# Editing a minibinder against a type III secretion effector

The target is a type III secretion system effector protein from Enterobacterales, possibly a single domain of it.

Target sequence: MKDAYESVRKTKHGKEMIDKLESSNHTYIFREPRKGMEHTCYDPTEFIFYIEKDSDHTSCQSQGKDKACKMTPTPLSVVIAHEMGHAMGEKDDDPGHMNNVKKYENPVRKEMGIPDRMKY

Starting binder: MENLKRKEFKLEVKGLVYNVRTLRDEDEVDVYVKASDGNSKPDWSSVLPYDNEVKIGGKILTMKLPSSLSDEEVEKKVRERLEKLLKSQ

Co-folded model of the target and the binder:
């Protein structure tokens, strides 16, 4: 968990998100899910990011122009960046649910040399 | 889905006031301790994170306790932890 978080913090976009959270009056926690909780999520009431470190996270990753995206394992650092996007205000309530991916996840992917996520 | 029971209370240790929040389900009690306004103790750089936790905004003690502990037993554990941290200062 810590190494993946530090990878996000080394990116410009990741650092901007972390700095905003740090400037708030809240303390944010990244932890593993509770027993019986089976997915990565953000709790905005308690300011807790539940991160499944040993899960089969996958996303449809770009293969370049004119190619269909390919379902590909998602690095834990990218999972963390996506969840911080929820704390930035992207609740996945937009049509197609790509606002968080476009605004917060893909910029971090680009800085890490990881192809863009093309679908929610 | 978890049924989280949230409680908040204040705790005074060695004349210092702390805000305590607990989140309980059937397996575990998470404890989050922050100093009240005007309280700068302990030296938060000495407070190690719980395993596999990362914190942003830094000045919080976290504990993970078994749900077999009553609220009174949880409070006792928190007091003991704070007393140890404050003694080492």
């Amino acid at each position: 968990m810590k190494d993946a978080y530090e990878s996000v913090r080394k990116t410009k976009h990741g650092k901007e998100m972390i700095d905003k959270l740090e400037s708030s009056n809240h303390t944010y926690i990244f932890r593993e899910p509770r027993k019986g909780m089976e997915h990565t999520c953000y709790d905005p009431t308690e300011f807790i990011f539940y991160i499944e470190k040993d899960s089969d996270h996958t996303s449809c990753q770009s293969q370049g122009k004119d190619k269909a995206c390919k379902m590909t394992p998602t690095p834990l650092s990218v999972v963390i960046a996506h969840e911080m996007g929820h704390a930035m205000g992207e609740k996945d309530d937009d049509p197609g649910h790509m606002n968080n991916v476009k605004k917060y996840e893909n910029p971090v992917r680009k800085e890490m040399g990881i192809p863009d996520r093309m679908k929610y | 889905m978890e049924n989280l029971k949230r409680k908040e209370f204040k705790l005074e240790v060695k004349g210092l006031v702390y805000n305590v929040r607990t989140l309980r389900d059937e397996d575990e009690v998470d404890v989050y301790v922050k100093a009240s306004d005007g309280n700068s103790k302990p030296d938060w750089s000495s407070v190690l994170p719980y395993d596999n936790e990362v914190k942003i905004g830094g000045k919080i003690l976290t504990m993970k306790l078994p749900s077999s502990l009553s609220d009174e037993e949880v409070e006792k554990k928190v007091r003991e932890r704070l007393e140890k941290l404050l003694k080492s200062q």

Nothing here was measured: all structures and effects on binding are computed predictions.

## Mutant 1: Asp25Met

Asp25Met likely makes a far poorer binder than the reference, meaning the best design so far (here, the starting one). In a binder loop, Asp25 forms a salt bridge with target Arg34. Neutral methionine cannot supply that charge pairing, which may be why the mutant has no reliable modelled placement.

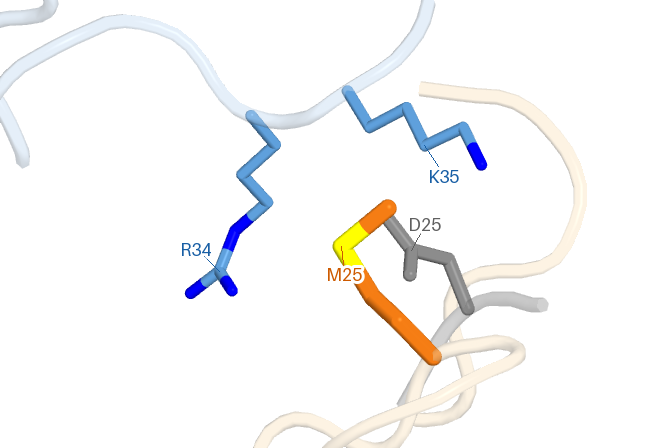
Asp25Met near target Arg34 and Lys35, with the old side chain gray, the new one orange and target residues blue. Each close-up shows one of several predicted models, with close polar atoms joined by dashes; only those that persist from model to model count as bonds in the text.

## Mutant 2: Asp30Glu

Bearing Asp30Glu, the binder is predicted to bind less strongly. Asp30, on its third strand, forms salt bridges with target Arg31 and Arg34. Glutamate keeps both and also rests against Arg31, so the contacts do not explain the decline. Its longer, more flexible side chain may cost more to hold in place.

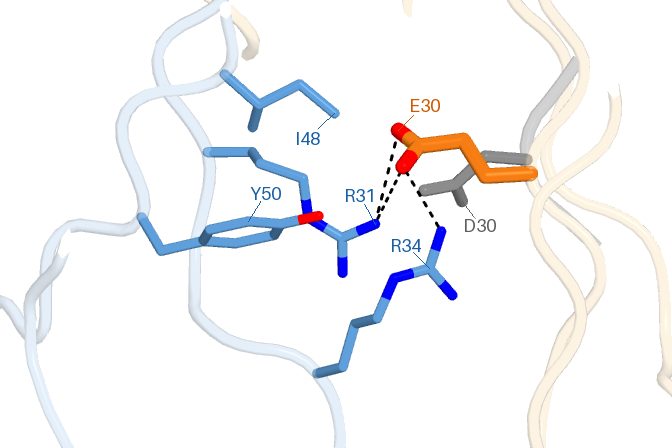
Asp30Glu with target Arg31, Arg34, Ile48 and Tyr50.

## Mutant 3: Asp30Asn

If Asp30Asn is made, binding is likely to be much poorer. Asparagine is nearly the size of aspartate but has no charge to offer the two target arginines, and the modelled complex becomes uncertain. Similar shape alone appears insufficient here.

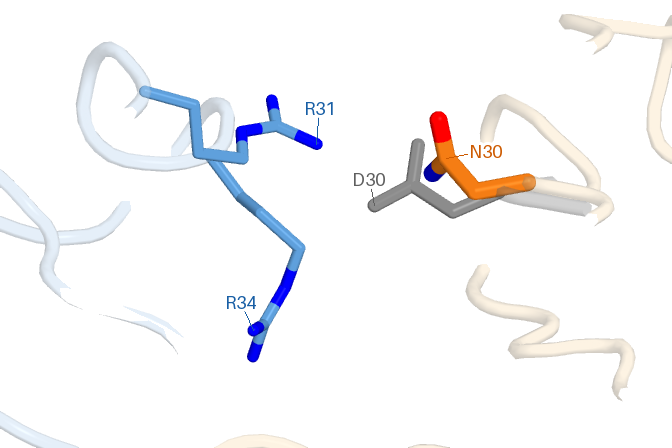
Asp30Asn beside target Arg31 and Arg34.

## Mutant 4: Asp30Tyr

Relative to the reference, Asp30Tyr greatly weakens the predicted association. No dependable binding arrangement emerges. An aromatic ring can stack against arginine, but here it probably cannot make up for two salt bridges, and its bulk may be hard to accommodate.

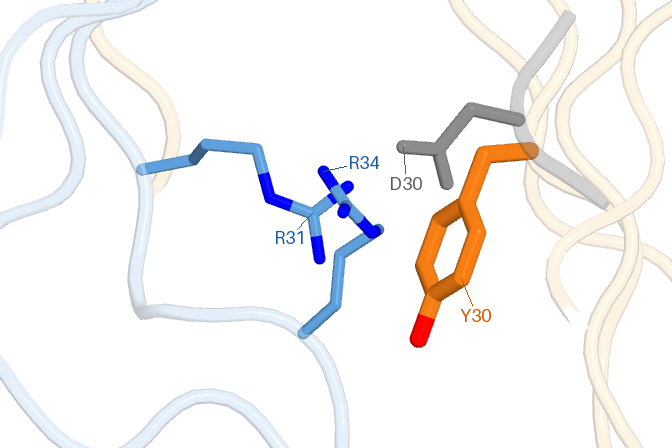
Asp30Tyr with target Arg31 and Arg34.

## Mutant 5: Arg6Glu

For predicted binding, Arg6Glu is very harmful. Arg6, on the binder's first strand, forms a salt bridge with target Glu46. Reversing its charge would turn attraction into repulsion, a plausible reason why the mutant cannot be placed with confidence.

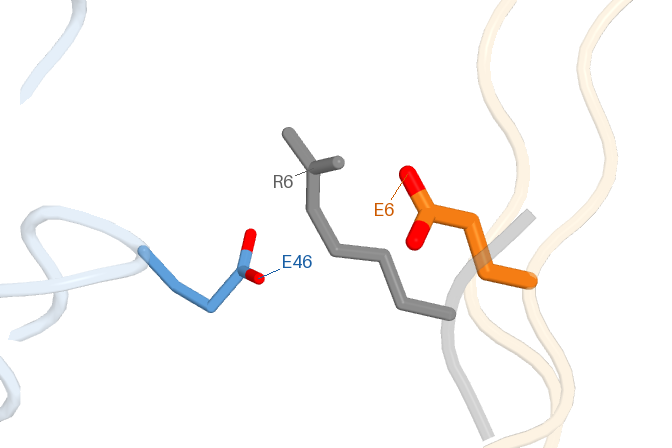
Arg6Glu near target Glu46.

## Mutant 6: Leu4Gln

Leu4Gln in the binder is expected to give poorer binding than the reference. Leu4, in a loop, lies against target Arg34, whose side chain has a hydrocarbon stretch as well as a charged tip. Polar glutamine may cover that stretch less well, though the mutant's position is too uncertain to tell.

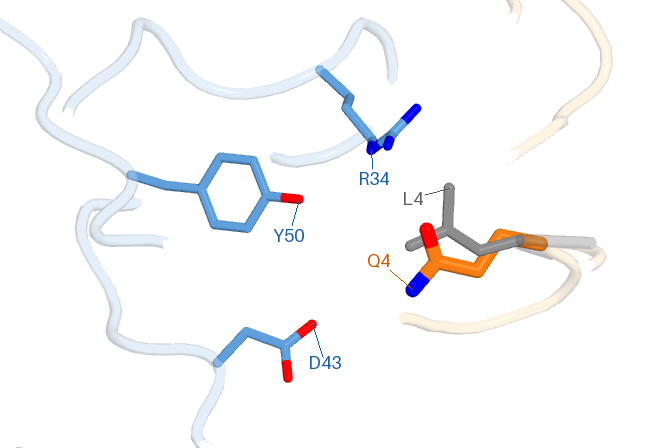
Leu4Gln among target Arg34, Asp43 and Tyr50.

## Mutant 7: Lys64Gly

With Lys64Gly, the binder is predicted to hold the target less tightly. Lys64, on its fifth strand, puts a positive charge near target Arg31. Glycine removes that repulsion, yet yields no trustworthy model of the complex. Losing the whole side chain may loosen the strand and leave Arg31 nothing to lean on.

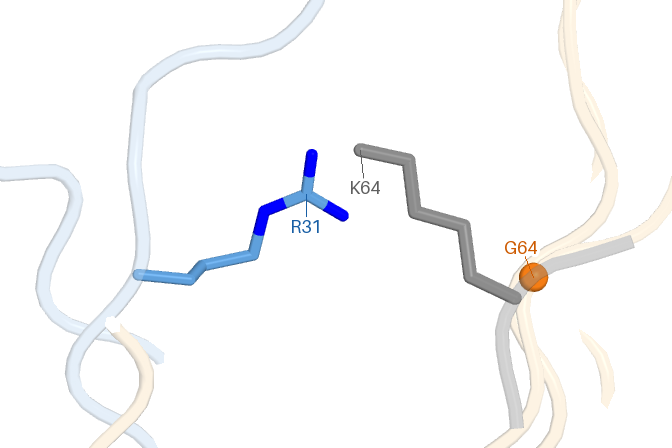
Lys64Gly near target Arg31.

## Mutant 8: Asp30Val

If Asp30Val is introduced, binding is likely to be poorer. Valine suits strands but cannot form salt bridges with target Arg31 and Arg34, and the binder's placement is unresolved. The predicted loss is smaller than with asparagine or tyrosine, for unclear reasons. Together, these edits suggest that both negative charge and short reach matter here.

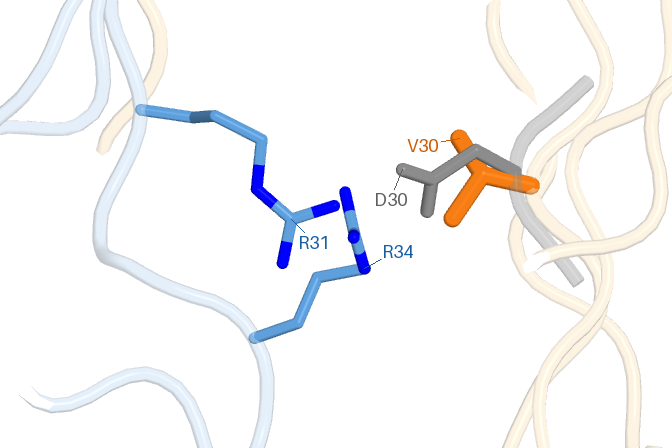
Asp30Val alongside target Arg31 and Arg34.

## Mutant 9: Glu2Asp

Compared with the reference, Glu2Asp leaves the predicted association about the same. In a loop at the binder's N-terminus, Glu2 only grazes target Arg34 and Met37. The shorter aspartate makes no persistent contact, so those light touches appear dispensable.

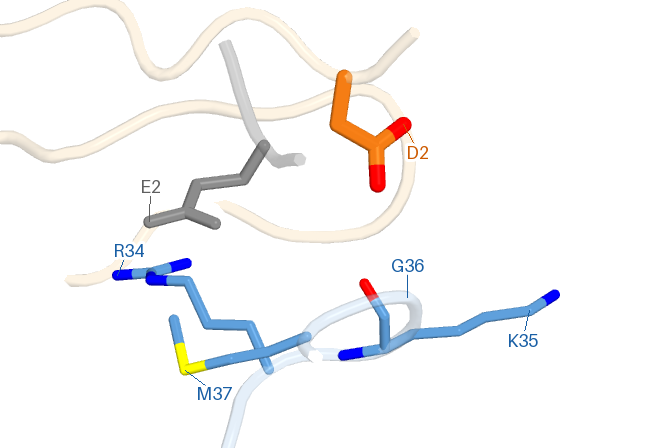
Glu2Asp near target Arg34, Lys35, Gly36 and Met37.

## Mutant 10: Glu28Leu

For modelled binding, Glu28Leu is harmful. Like Asp30, Glu28 sits on the binder's third strand and pairs with both target Arg31 and Arg34. Leucine leaves the complex poorly defined, which suggests that this positive patch needs the acid even when neighbouring acids remain.

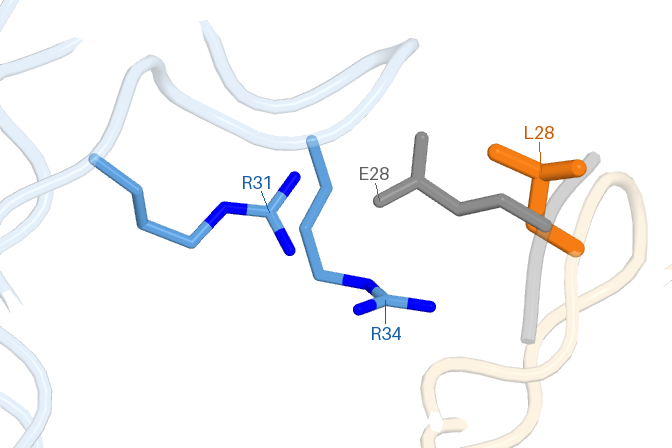
Glu28Leu facing target Arg31 and Arg34.

## Mutant 11: Ile60Met

Ile60Met likely makes a poorer binder than the reference. Ile60, in a binder loop, rests on target Thr27. Methionine keeps that contact and reaches target Ile29, while binder Lys34 gains a hydrogen bond to the backbone of target Asn25. These additions do not account for the result; perhaps the stiffer, branched isoleucine supports the loop better.

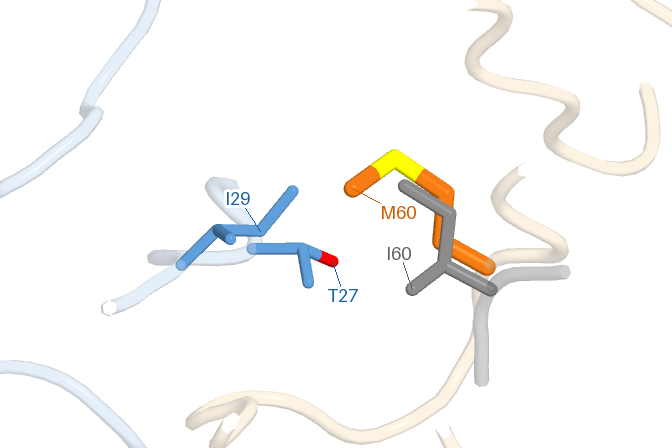
Ile60Met with target Thr27 and Ile29.

## Mutant 12: Glu53Leu

Carrying Glu53Leu, the binder is predicted to bind far less strongly. Its loop residue Glu53 only brushes target Ile29, Phe30 and Arg31, and the mutant gives no credible arrangement to compare. Such light contacts do not explain so large a loss, although a negative charge near Arg31 may help at a distance.

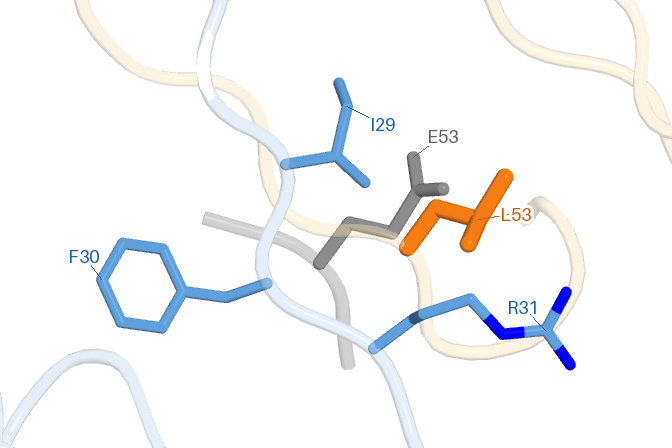
Glu53Leu near target Ile29, Phe30 and Arg31.

## Mutant 13: Lys55Val

If Lys55Val is made, binding is likely to be far better, and this mutant becomes the reference. Lys55, on the binder's fourth strand, lies against target Ile29, whereas valine only skims target Thr27 and Tyr28. Elsewhere, binder Arg21 gains a hydrogen bond to the backbone of target Glu46.

These contacts hardly explain the size of the gain. However, the flanking binder residues Val54 and Ile56 make backbone hydrogen bonds with target Phe30 and Tyr28, pairing strand with strand. Beta-branched valine may steady that geometry, and it also removes a positive charge from a binder that faces target arginines.

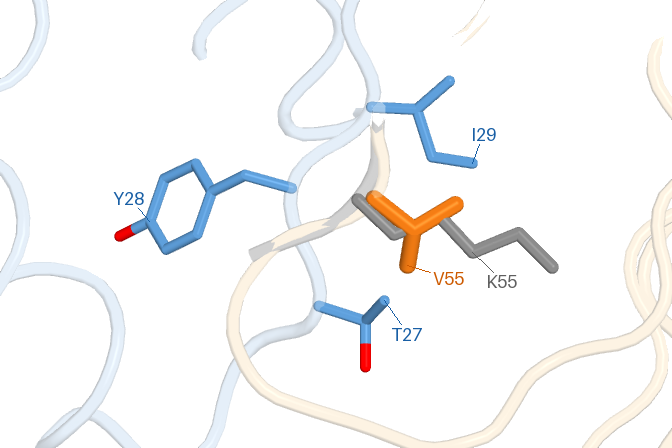
Lys55Val beside target Thr27, Tyr28 and Ile29.

## Mutant 14: Val54Tyr

Relative to the new reference, which carries Val55, Val54Tyr weakens the predicted association. On the binder's fourth strand, both side chains contact target Met1, Lys2, Tyr5 and Phe30, and the backbone bond to Phe30 survives. Binder Ile56, however, loses contact with target Glu22. The larger ring may nudge the strand out of its best fit.

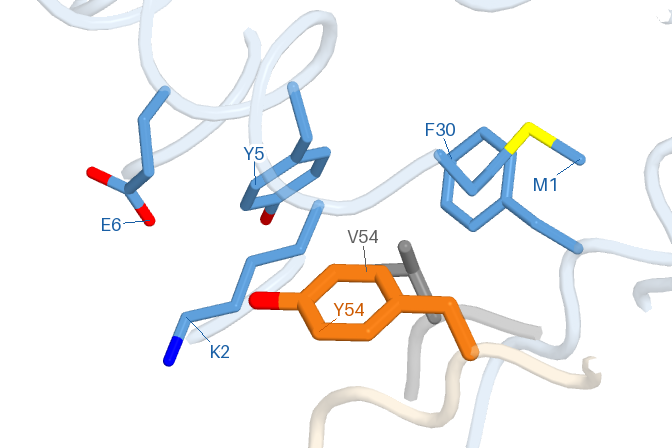
Val54Tyr among target Met1, Lys2, Tyr5, Glu6 and Phe30.

## Mutant 15: Asn52Ser

For predicted binding, Asn52Ser is inconsequential, and the reference keeps Asn52. At this binder loop position, either residue makes only glancing contact with target Met1, Phe30, Arg31 and Glu32. One small polar side chain seems to serve as well as the other.

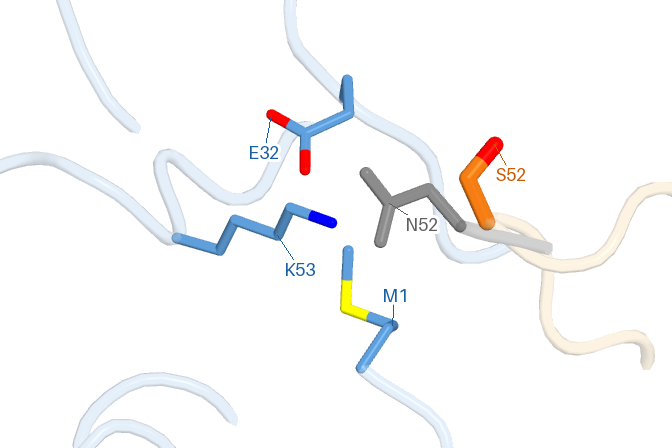
Asn52Ser near target Met1, Glu32 and Lys53.

## Mutant 16: Lys64Tyr

Lys64Tyr likely makes a better binder than the reference, and it is kept. Where lysine sets like charge beside target Arg31, tyrosine lays a neutral ring against it. Binder Glu53 and Val55 also settle against target Ile29. Since glycine fares worse at this position, the benefit probably depends on supplying a packing surface, beyond just removing the charge.

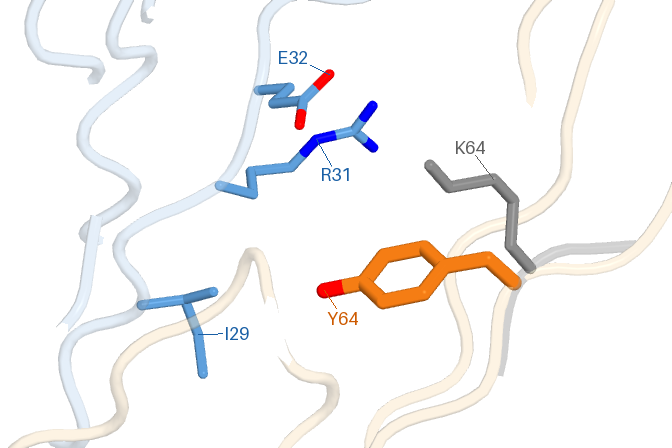
Lys64Tyr with target Ile29, Arg31 and Glu32.

## The resulting design

The best design overall is Lys55Val/Lys64Tyr. It is predicted to bind far better than the starting binder, with a confidently modelled interface.

Final binder: MENLKRKEFKLEVKGLVYNVRTLRDEDEVDVYVKASDGNSKPDWSSVLPYDNEVVIGGKILTMYLPSSLSDEEVEKKVRERLEKLLKSQ

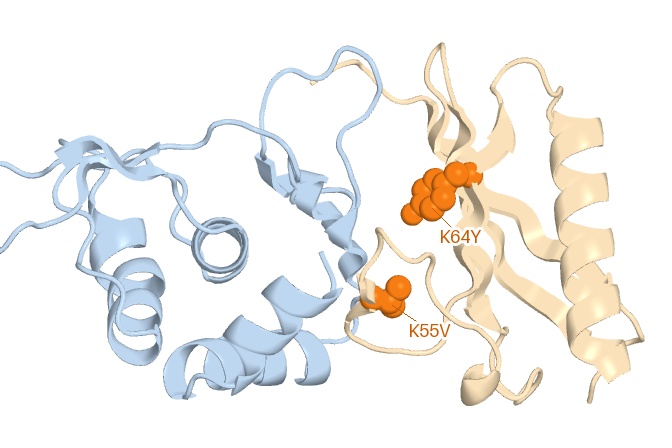
The whole final complex, with the target pale blue, the binder pale orange and the side chains that differ from the start as orange spheres.

## What this target wants from a binder

The predictions favor acids at binder positions 25, 28 and 30, facing target Arg34 and, for the latter two, Arg31. Aspartate is preferred at 30. Around those arginines, they favor Leu4 and Tyr64 for packing, along with Glu53. Target Glu46 calls for positive partners, supplied by binder Arg6 and the unedited Arg21.

Along the target strand from Tyr28 to Phe30, the models favor backbone pairing through the branched hydrophobic run of binder Val54, Val55 and Ile56, with Ile60 resting on target Thr27. Binder positions 2 and 52 tolerate the conservative edits tried.

The predictions argue against neutralizing those acids, reversing the charge at 6, or using glutamine at 4, tyrosine at 54, methionine at 60 or glycine at 64. An edit that adds contacts can still lower predicted affinity.